The binder covers a surface of a peptidoglycan recognition protein family member from Actinomycetota. This patch is built largely from loops, with a short helical stretch, and sets charged side chains beside aromatic ones.

Target sequence: MKNWDKLEADKNLILDKHFTGGRSGCKIDKVILHHNGGNLSGEGCYQVWQTREASAHYQVDVNGGVTQLVWDSDTAWHAGNYQANCTSIGIEHADISTNPWRISDACLDNGAHLTAAVCKHYGLGRPQYGKNVFFHKDFSATECPHPSLVPSVTLTCAAPRNGTTR

Starting design, a 71-residue minibinder: DLDEEDDRDMAGIFRVLPAVEQGRTPSREDRQRAERKLSRDEAAGEGLEQFTPAQLAALRRVAAQARRELR

This is the structural model for those sequences.
């Protein structure tokens, strides 16, 4: 069972391209939430990002498994925004359906735990949308993640992962 | 799809800015990608806030070079 007191994935499958080494002098100050637009595993993300010039730091799959694909100290290409990429951790979430988009309970729960672990690790405080947790669509012209289809914002921002009650 | 095209053009910017900062010449392809993204953001009147003034100046120089190379 994952220990959320540490910021640690279940497995590492680190890309060799489609990220920038370092943070260009920026500090990590936020998490940006994404959905796959499909049902990808960590290995699936790894394969897609071999040819697609994009990446994220973490993938949470349908069973709640967490894969790290870009080291936190490096800049993943996930937000379509230069400054947002330099200052954030990007977390991808697998979908289990379309029309409407949905993520599994396991993915939602562990995605929220991971977000809280990032916030704790970097001293960002409790997860709070608009302060230290954002959607991809907050930084670029995209529907990712669609708010009506992904309830993760409410759970992430309301649910304490470090033992604090809601 | 439109997300893949934007990812490609943003990848150009992610390669151009570090190269310029380090005194290296970006590739022709990455200059063209950066030019396309910059032109869209300038036409829309948004998205430029993601860059510092120095970064934006560097992107504008690279974009002008890319436009000259396409003639």
């Amino acid at each position: 069972m994952k220990n959320w007191d540490k910021l640690e994935a279940d497995k590492n499958l680190i890309l060799d391209k489609h990220f920038t080494g370092g943070r260009s002098g920026c500090k990590i100050d936020k998490v940006i939430l994404h959905h796959n637009g499909g049902n990808l595993s960590g290995e699936g993300c790894y394969q897609v990002w071999q040819t697609r010039e994009a990446s994220a730091h973490y993938q949470v799959d349908v069973n709640g498994g967490v894969t790290q694909l870009v080291w936190d100290s490096d800049t993943a290409w996930h937000a379509g925004n230069y400054q947002a990429n330099c200052t954030s951790i990007g977390i991808e979430h697998a979908d289990i359906s379309t029309n409407p988009w949905r993520i599994s309970d396991a993915c939602l729960d562990n995605g929220a735990h991971l977000t809280a672990a990032v916030c704790k690790h970097y001293g960002l405080g409790r997860p709070q949308y608009g302060k230290n947790v954002f959607f991809h669509k907050d930084f670029s012209a995209t529907e990712c993640p669609h708010p009506s289809l992904v309830p993760s914002v409410t759970l992430t921002c309301a649910a304490p992962r470090n033992g604090t009650t809601r | 799809d439109l997300d893949e095209e934007d990812d490609r053009d943003m990848a150009g910017i992610f390669r151009v800015l570090p190269a310029v900062e380090q005194g290296r010449t970006p590739s022709r392809e990455d200059r063209q990608r950066a030019e396309r993204k910059l032109s869209r953001d300038e036409a829309a009147g948004e998205g430029l806030e993601q860059f510092t003034p120095a970064q934006l100046a560097a992107l504008r120089r690279v974009a002008a070079q890319a436009r000259r190379e396409l003639r």

At the outset, binder helix 1 lies across target residues R52, E53, W77 and Y82. Helix 2 also reaches target E53, while a loop and helix 3 meet target Y82. All structures and binding changes here are computed by a predictive model, not measured. Each variant mutates the binder and is built on the running best, initially the starting design.

## Variant 1: D7E and R8N

In helix 1, binder D7 forms a salt bridge with target R52 and rests against A54, while binder R8 only grazes target E53. The D7E and R8N pair is classified as affinity-enhancing in the prediction, and both mutations are carried forward.

E7 keeps the salt bridge and now lies against target R52 instead of A54, while N8 remains peripheral. Binder P18 meets target T20, and binder F14 leaves target N85. The longer glutamate may reach the arginine more comfortably, but the gain cannot be assigned to either mutation alone.

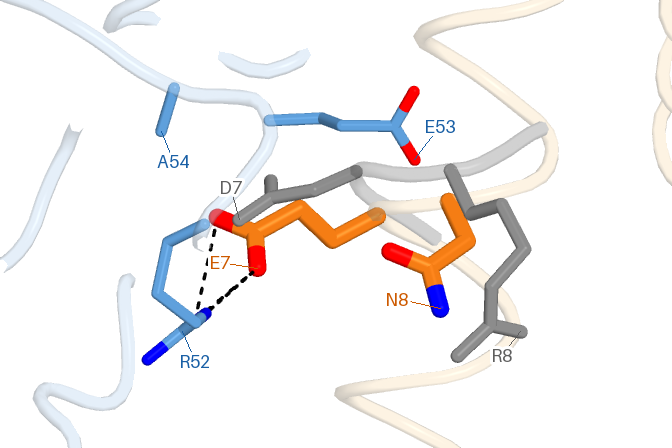
D7E and R8N near target R52, E53 and A54, with old side chains in gray, new ones in orange and target residues in blue. Here and below, any dashes link polar atoms that lie close in one sampled model; only those that persist from model to model count as bonds in the text.

## Variant 2: E7R and Q55S

Binder E7 pairs with target R52, and Q55 in binder helix 3 leans on target Y82. For the E7R and Q55S variant, predicted affinity falls sharply relative to the running best, and both mutations are dropped.

The binder can no longer be placed reliably. Putting a positive charge beside target R52 is a plausible cause, although the short serine may also give up packing.

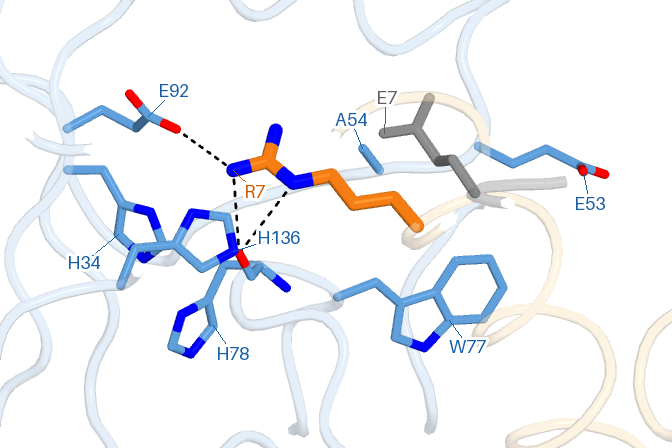
E7R, shown with target residues including E53, A54, W77 and H78.

## Variant 3: D3Q

Binder D3, near the start of helix 1, has no lasting contact with the target. With D3Q, predicted binding improves, and this variant becomes the running best.

Q3 brushes target A141. A longer, neutral amide may suit this edge of the site, though so light a contact hardly explains the gain.

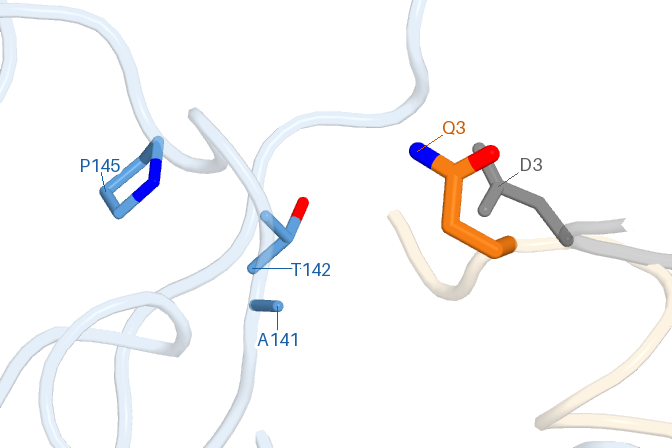
D3Q beside target A141, T142 and P145.

## Variant 4: P18W

In the running best, P18 of binder helix 1 sits against target Y82. The modelled effect of P18W is greatly reduced target engagement, so proline stays.

No dependable bound arrangement emerges. The bulky indole may not fit where the compact proline does, or losing proline may reshape the helix.

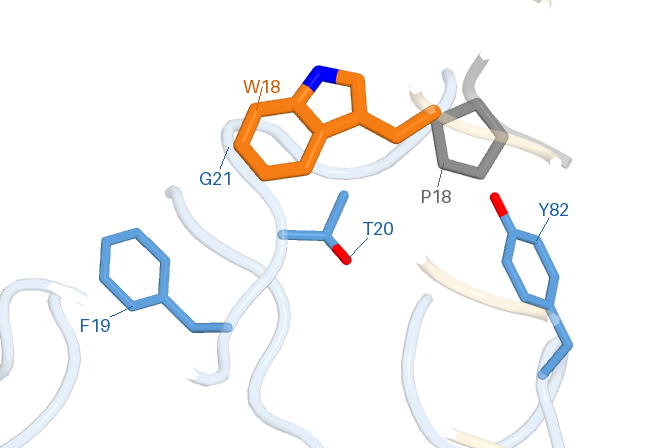
P18W with target F19, T20, G21 and Y82.

## Variant 5: R33I

Binder R33 extends from helix 2 to form a salt bridge with target E53. R33I is flagged for a large predicted affinity loss and is discarded.

I33 makes no stable contact, and the binder shifts. Its N-terminal residues meet target H35, N36 and C144, while binder E7 and A11 part from target R52 and W77, respectively. This suggests that the salt bridge helps position the binder.

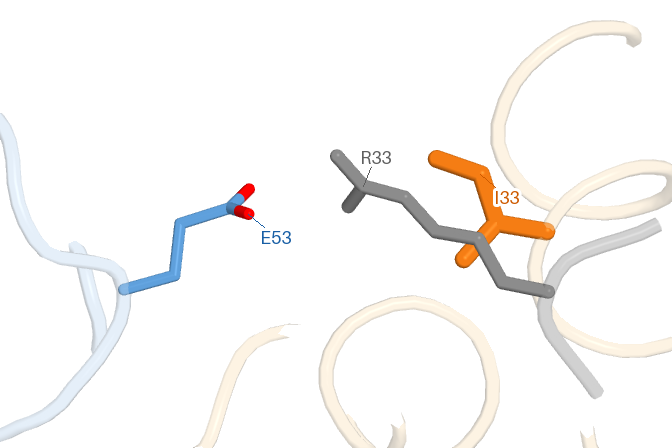
R33I and target E53.

## Variant 6: Q50N

Binder loop residue Q50 lies against target N81 and Y82, hydrogen-bonds to the Y82 backbone, and shares a main-chain hydrogen bond with target Q83. The prediction classes Q50N as strongly affinity-reducing, and glutamine is retained.

The modelled complex is too uncertain to show new contacts. Asparagine keeps the amide but is one methylene shorter, so reach probably matters here.

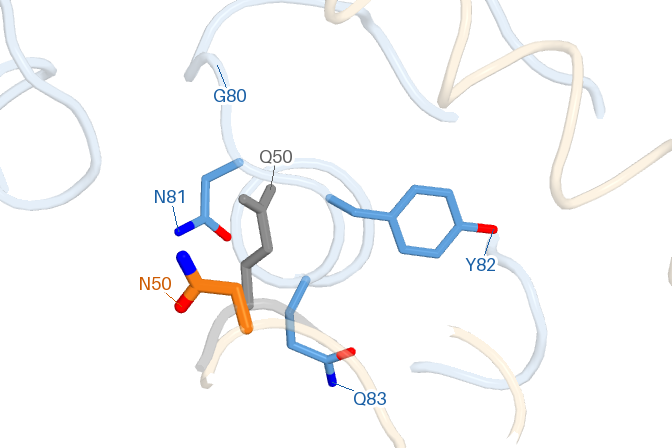
Q50N alongside target G80, N81, Y82 and Q83.

## Variant 7: L2M and R15I

In helix 1, binder L2 touches target G80 and H136, while binder R15 forms a salt bridge with target E53 and rests on W77. For the L2M and R15I variant, computed affinity drops far below that of the running best. Neither mutation is kept.

The binder's position becomes uncertain. Isoleucine cannot reproduce arginine's charge pairing, which is a likely cost, but a contribution from L2M cannot be excluded.

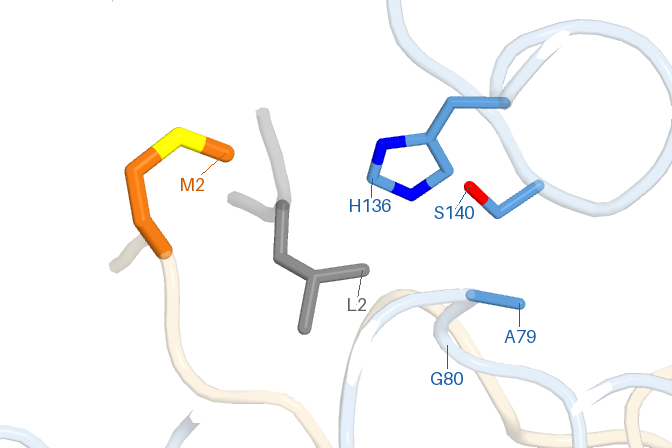
L2M, with the variant laid onto the earlier design's pose, near target A79, G80, H136 and S140.

## Variant 8: F14T

The ring of F14, in binder helix 1, contacts target W77 and Y82. With F14T, binding is predicted to worsen, and the running best stands.

T14 touches target W77 but not Y82. Binder M10 picks up contact with that tyrosine as binder Q55 loses it. Binder E7 also loses its packing against target R52, and binder Q50 its bond to target Q83. Threonine seems too small to span the two aromatic residues.

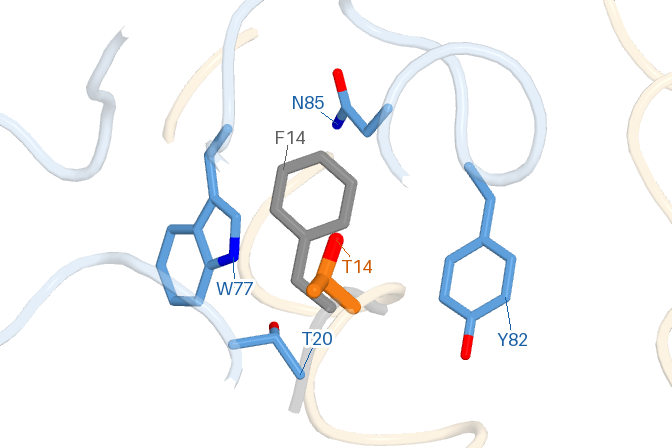
F14T among target T20, W77, Y82 and N85.

## Variant 9: F51L

Binder F51, in the loop before helix 3, presses against target Y82. Under F51L, modelled engagement is much weaker than in the running best, so phenylalanine remains.

The model settles on no reliable placement. Because leucine is also hydrophobic, the loss suggests that the size or flat face of the ring matters.

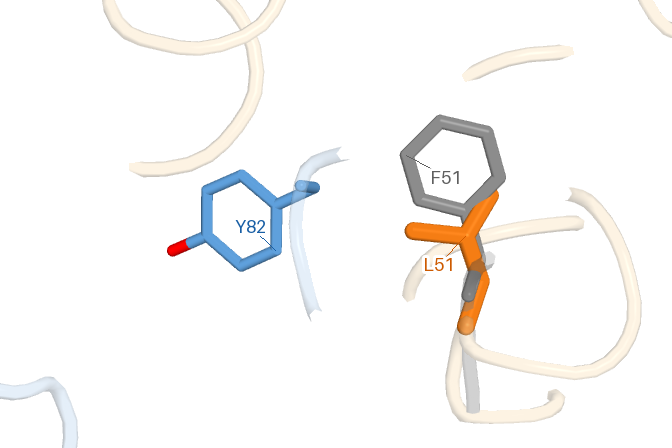
F51L next to target Y82.

## Variant 10: R33E

R33E reverses the charge of the binder arginine that pairs with target E53. The mutation draws a flag for predicted affinity loss and is not adopted.

E33 puts a negative charge close to target E53, and the binder moves. Binder D1 gains a main-chain hydrogen bond with target H35, while binder E7 and A11 lose target R52 and W77. The missing salt bridge and added repulsion are likely causes, though the contacts do not explain why the penalty is milder than for R33I.

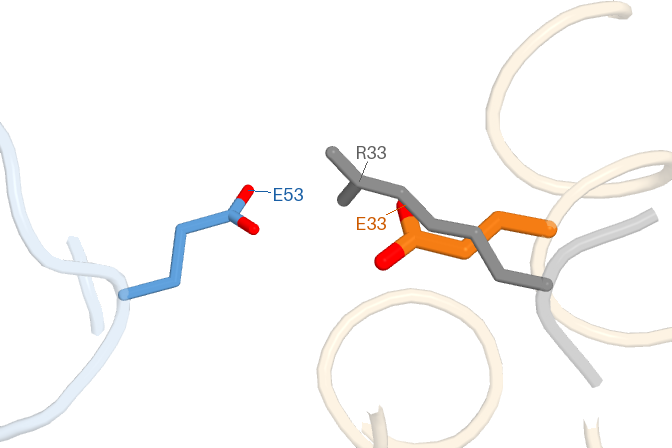
R33E and target E53.

## Variant 11: L17F

L17 in binder helix 1 lies against target Y82. L17F is classified as strongly reducing predicted affinity, and leucine is kept.

No trustworthy complex results. The larger, more rigid phenylalanine may crowd the other binder side chains gathered around the tyrosine.

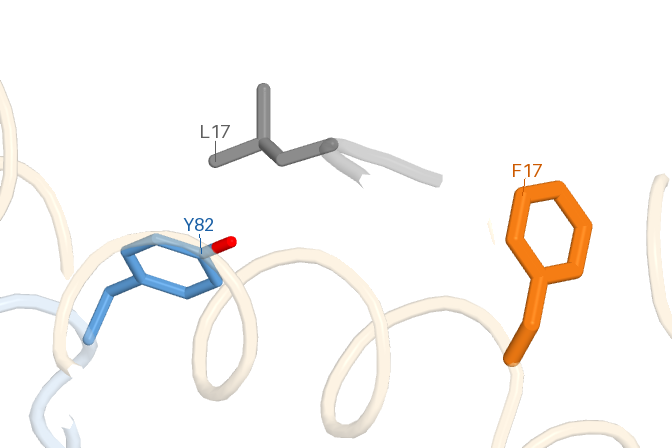
L17F near target Y82, with the variant laid onto the earlier design's pose.

## Variant 12: R33N

R33N puts a short, neutral amide in place of the binder arginine that bridges to target E53. For this variant, expected affinity falls steeply relative to the running best, which is unchanged.

N33 has no persistent target contact, and binder Q50 loses its main-chain bond with target Q83. Hydrophobic, acidic and neutral polar replacements all fare worse, pointing to a need for arginine's charge and reach.

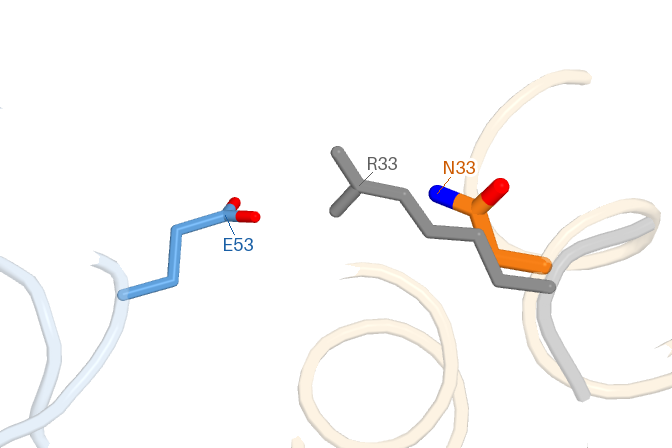
R33N and target E53.

## Variant 13: F14Y

F14Y adds a hydroxyl to the binder ring that contacts target W77 and Y82. The predicted consequence is that binding improves, and the mutation joins the running best.

Y14 preserves the aromatic contacts and adds a hydrogen bond to target N85, while binder I13 comes against target Y82. The gain probably comes from reaching a polar partner without sacrificing ring packing.

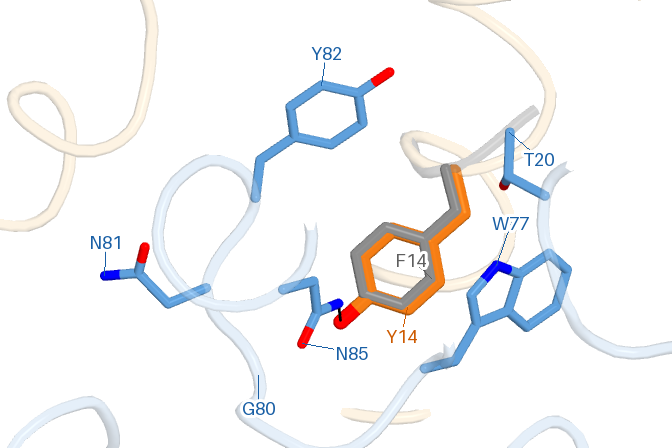
F14Y with target residues including W77, Y82 and N85.

## Variant 14: E7Q and Q55E

Binder E7 forms a salt bridge with target R52, and binder Q55 contacts target Y82. Together, E7Q and Q55E leave computed engagement greatly reduced, and neither is carried forward.

The binding mode is unresolved. Net charge is unchanged, so the location of the acid may be what counts. Removing it near target R52, adding it near target Y82, or both could be responsible.

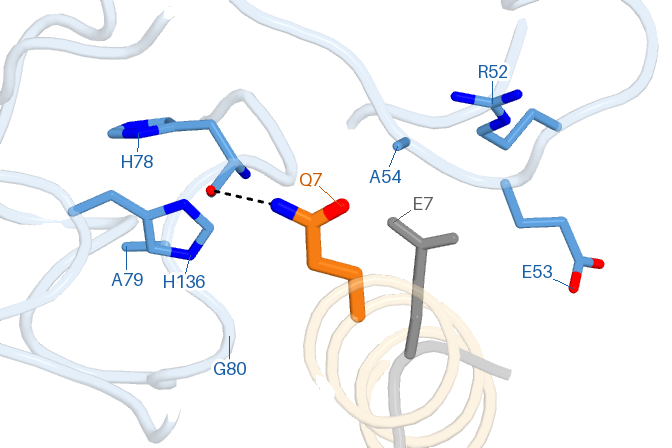
E7Q with target residues including R52, E53 and A54.

## Variant 15: Q50I

Binder Q50 packs and hydrogen-bonds along target N81 to Q83. Q50I is flagged for a large loss of predicted affinity and is set aside.

I50 retains only the contact with target N81. Binder M10 gains target G80, but binder E7 and I13 lose their packing against target R52 and Y82. Taken with Q50N, this suggests that the position needs both length and an amide.

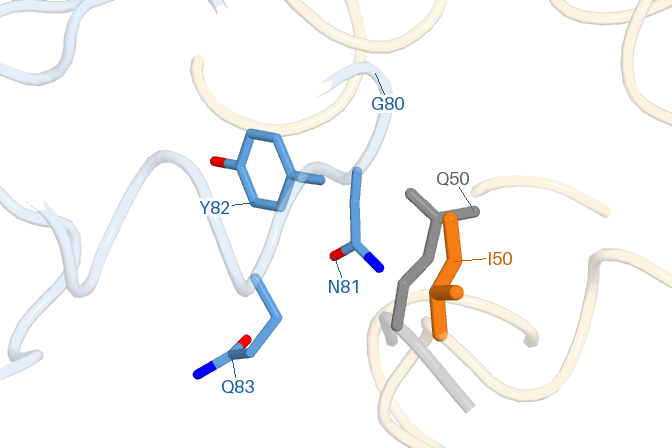
Q50I alongside target G80, N81, Y82 and Q83.

## Variant 16: Y14I

Binder Y14 spans target W77 and Y82 and hydrogen-bonds to N85. The model classes Y14I as strongly affinity-reducing, so tyrosine stays.

I14 touches only target W77, and the binder repositions. Its N-terminus meets target H35 and N36, while binder E7 and I13 separate from target R52 and Y82. As with threonine, a smaller branched side chain apparently cannot stand in for the ring.

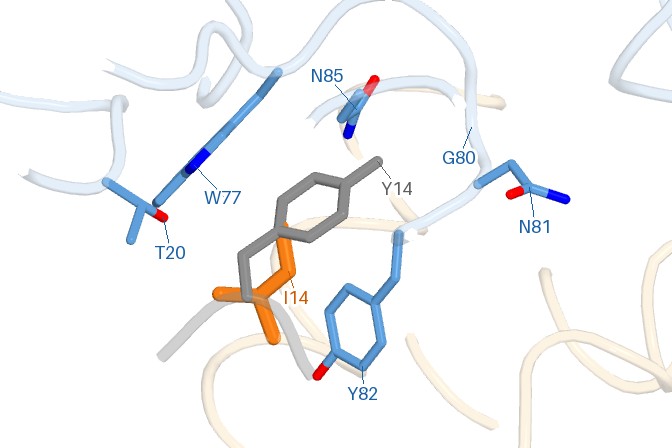
Y14I with target residues including W77, Y82 and N85.

## The overall best design

Variant 13 is the overall best. It carries D3Q, D7E, R8N and F14Y, and is predicted to bind far better than the starting design, with a confidently modelled interface.

Final sequence: DLQEEDENDMAGIYRVLPAVEQGRTPSREDRQRAERKLSRDEAAGEGLEQFTPAQLAALRRVAAQARRELR

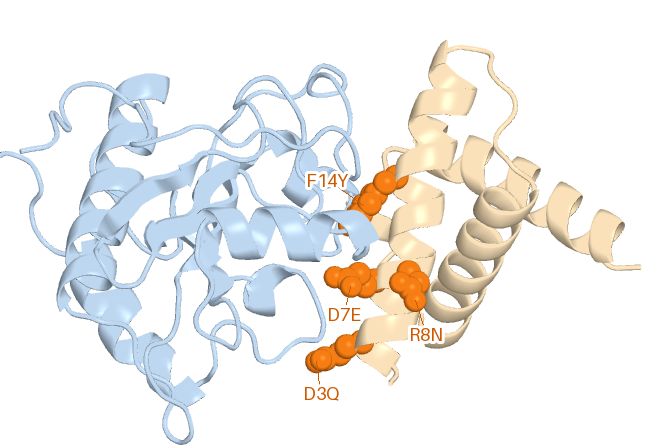
The whole final complex, with the target in pale blue, the binder in pale orange and side chains that differ from the start as orange spheres.

## What this target wants from a binder

The predictions favor a binder that surrounds target Y82, here with I13, Y14, L17, Q50, F51 and Q55. Binder position 14 does best with tyrosine, which also reaches target W77 and N85. Position 51 prefers an aromatic ring, position 17 leucine over phenylalanine, and position 50 a glutamine long enough to hydrogen-bond to the target backbone.

They also favor complementary charges: an acid at binder position 7 for target R52, and arginines at 15 and 33 for target E53. The evidence is firmest for 33, since 7 and 15 change only alongside other positions. At the edges, binder Q3 hydrogen-bonds to the backbone of target A141 and touches T142 in the final model, and binder P18 rests on target T20.

The changes to avoid, by these predictions, are removing the salt bridges, adding bulk at binder positions 17 or 18, losing the rings at 14 or 51, and shortening or removing the amide side chain at 50.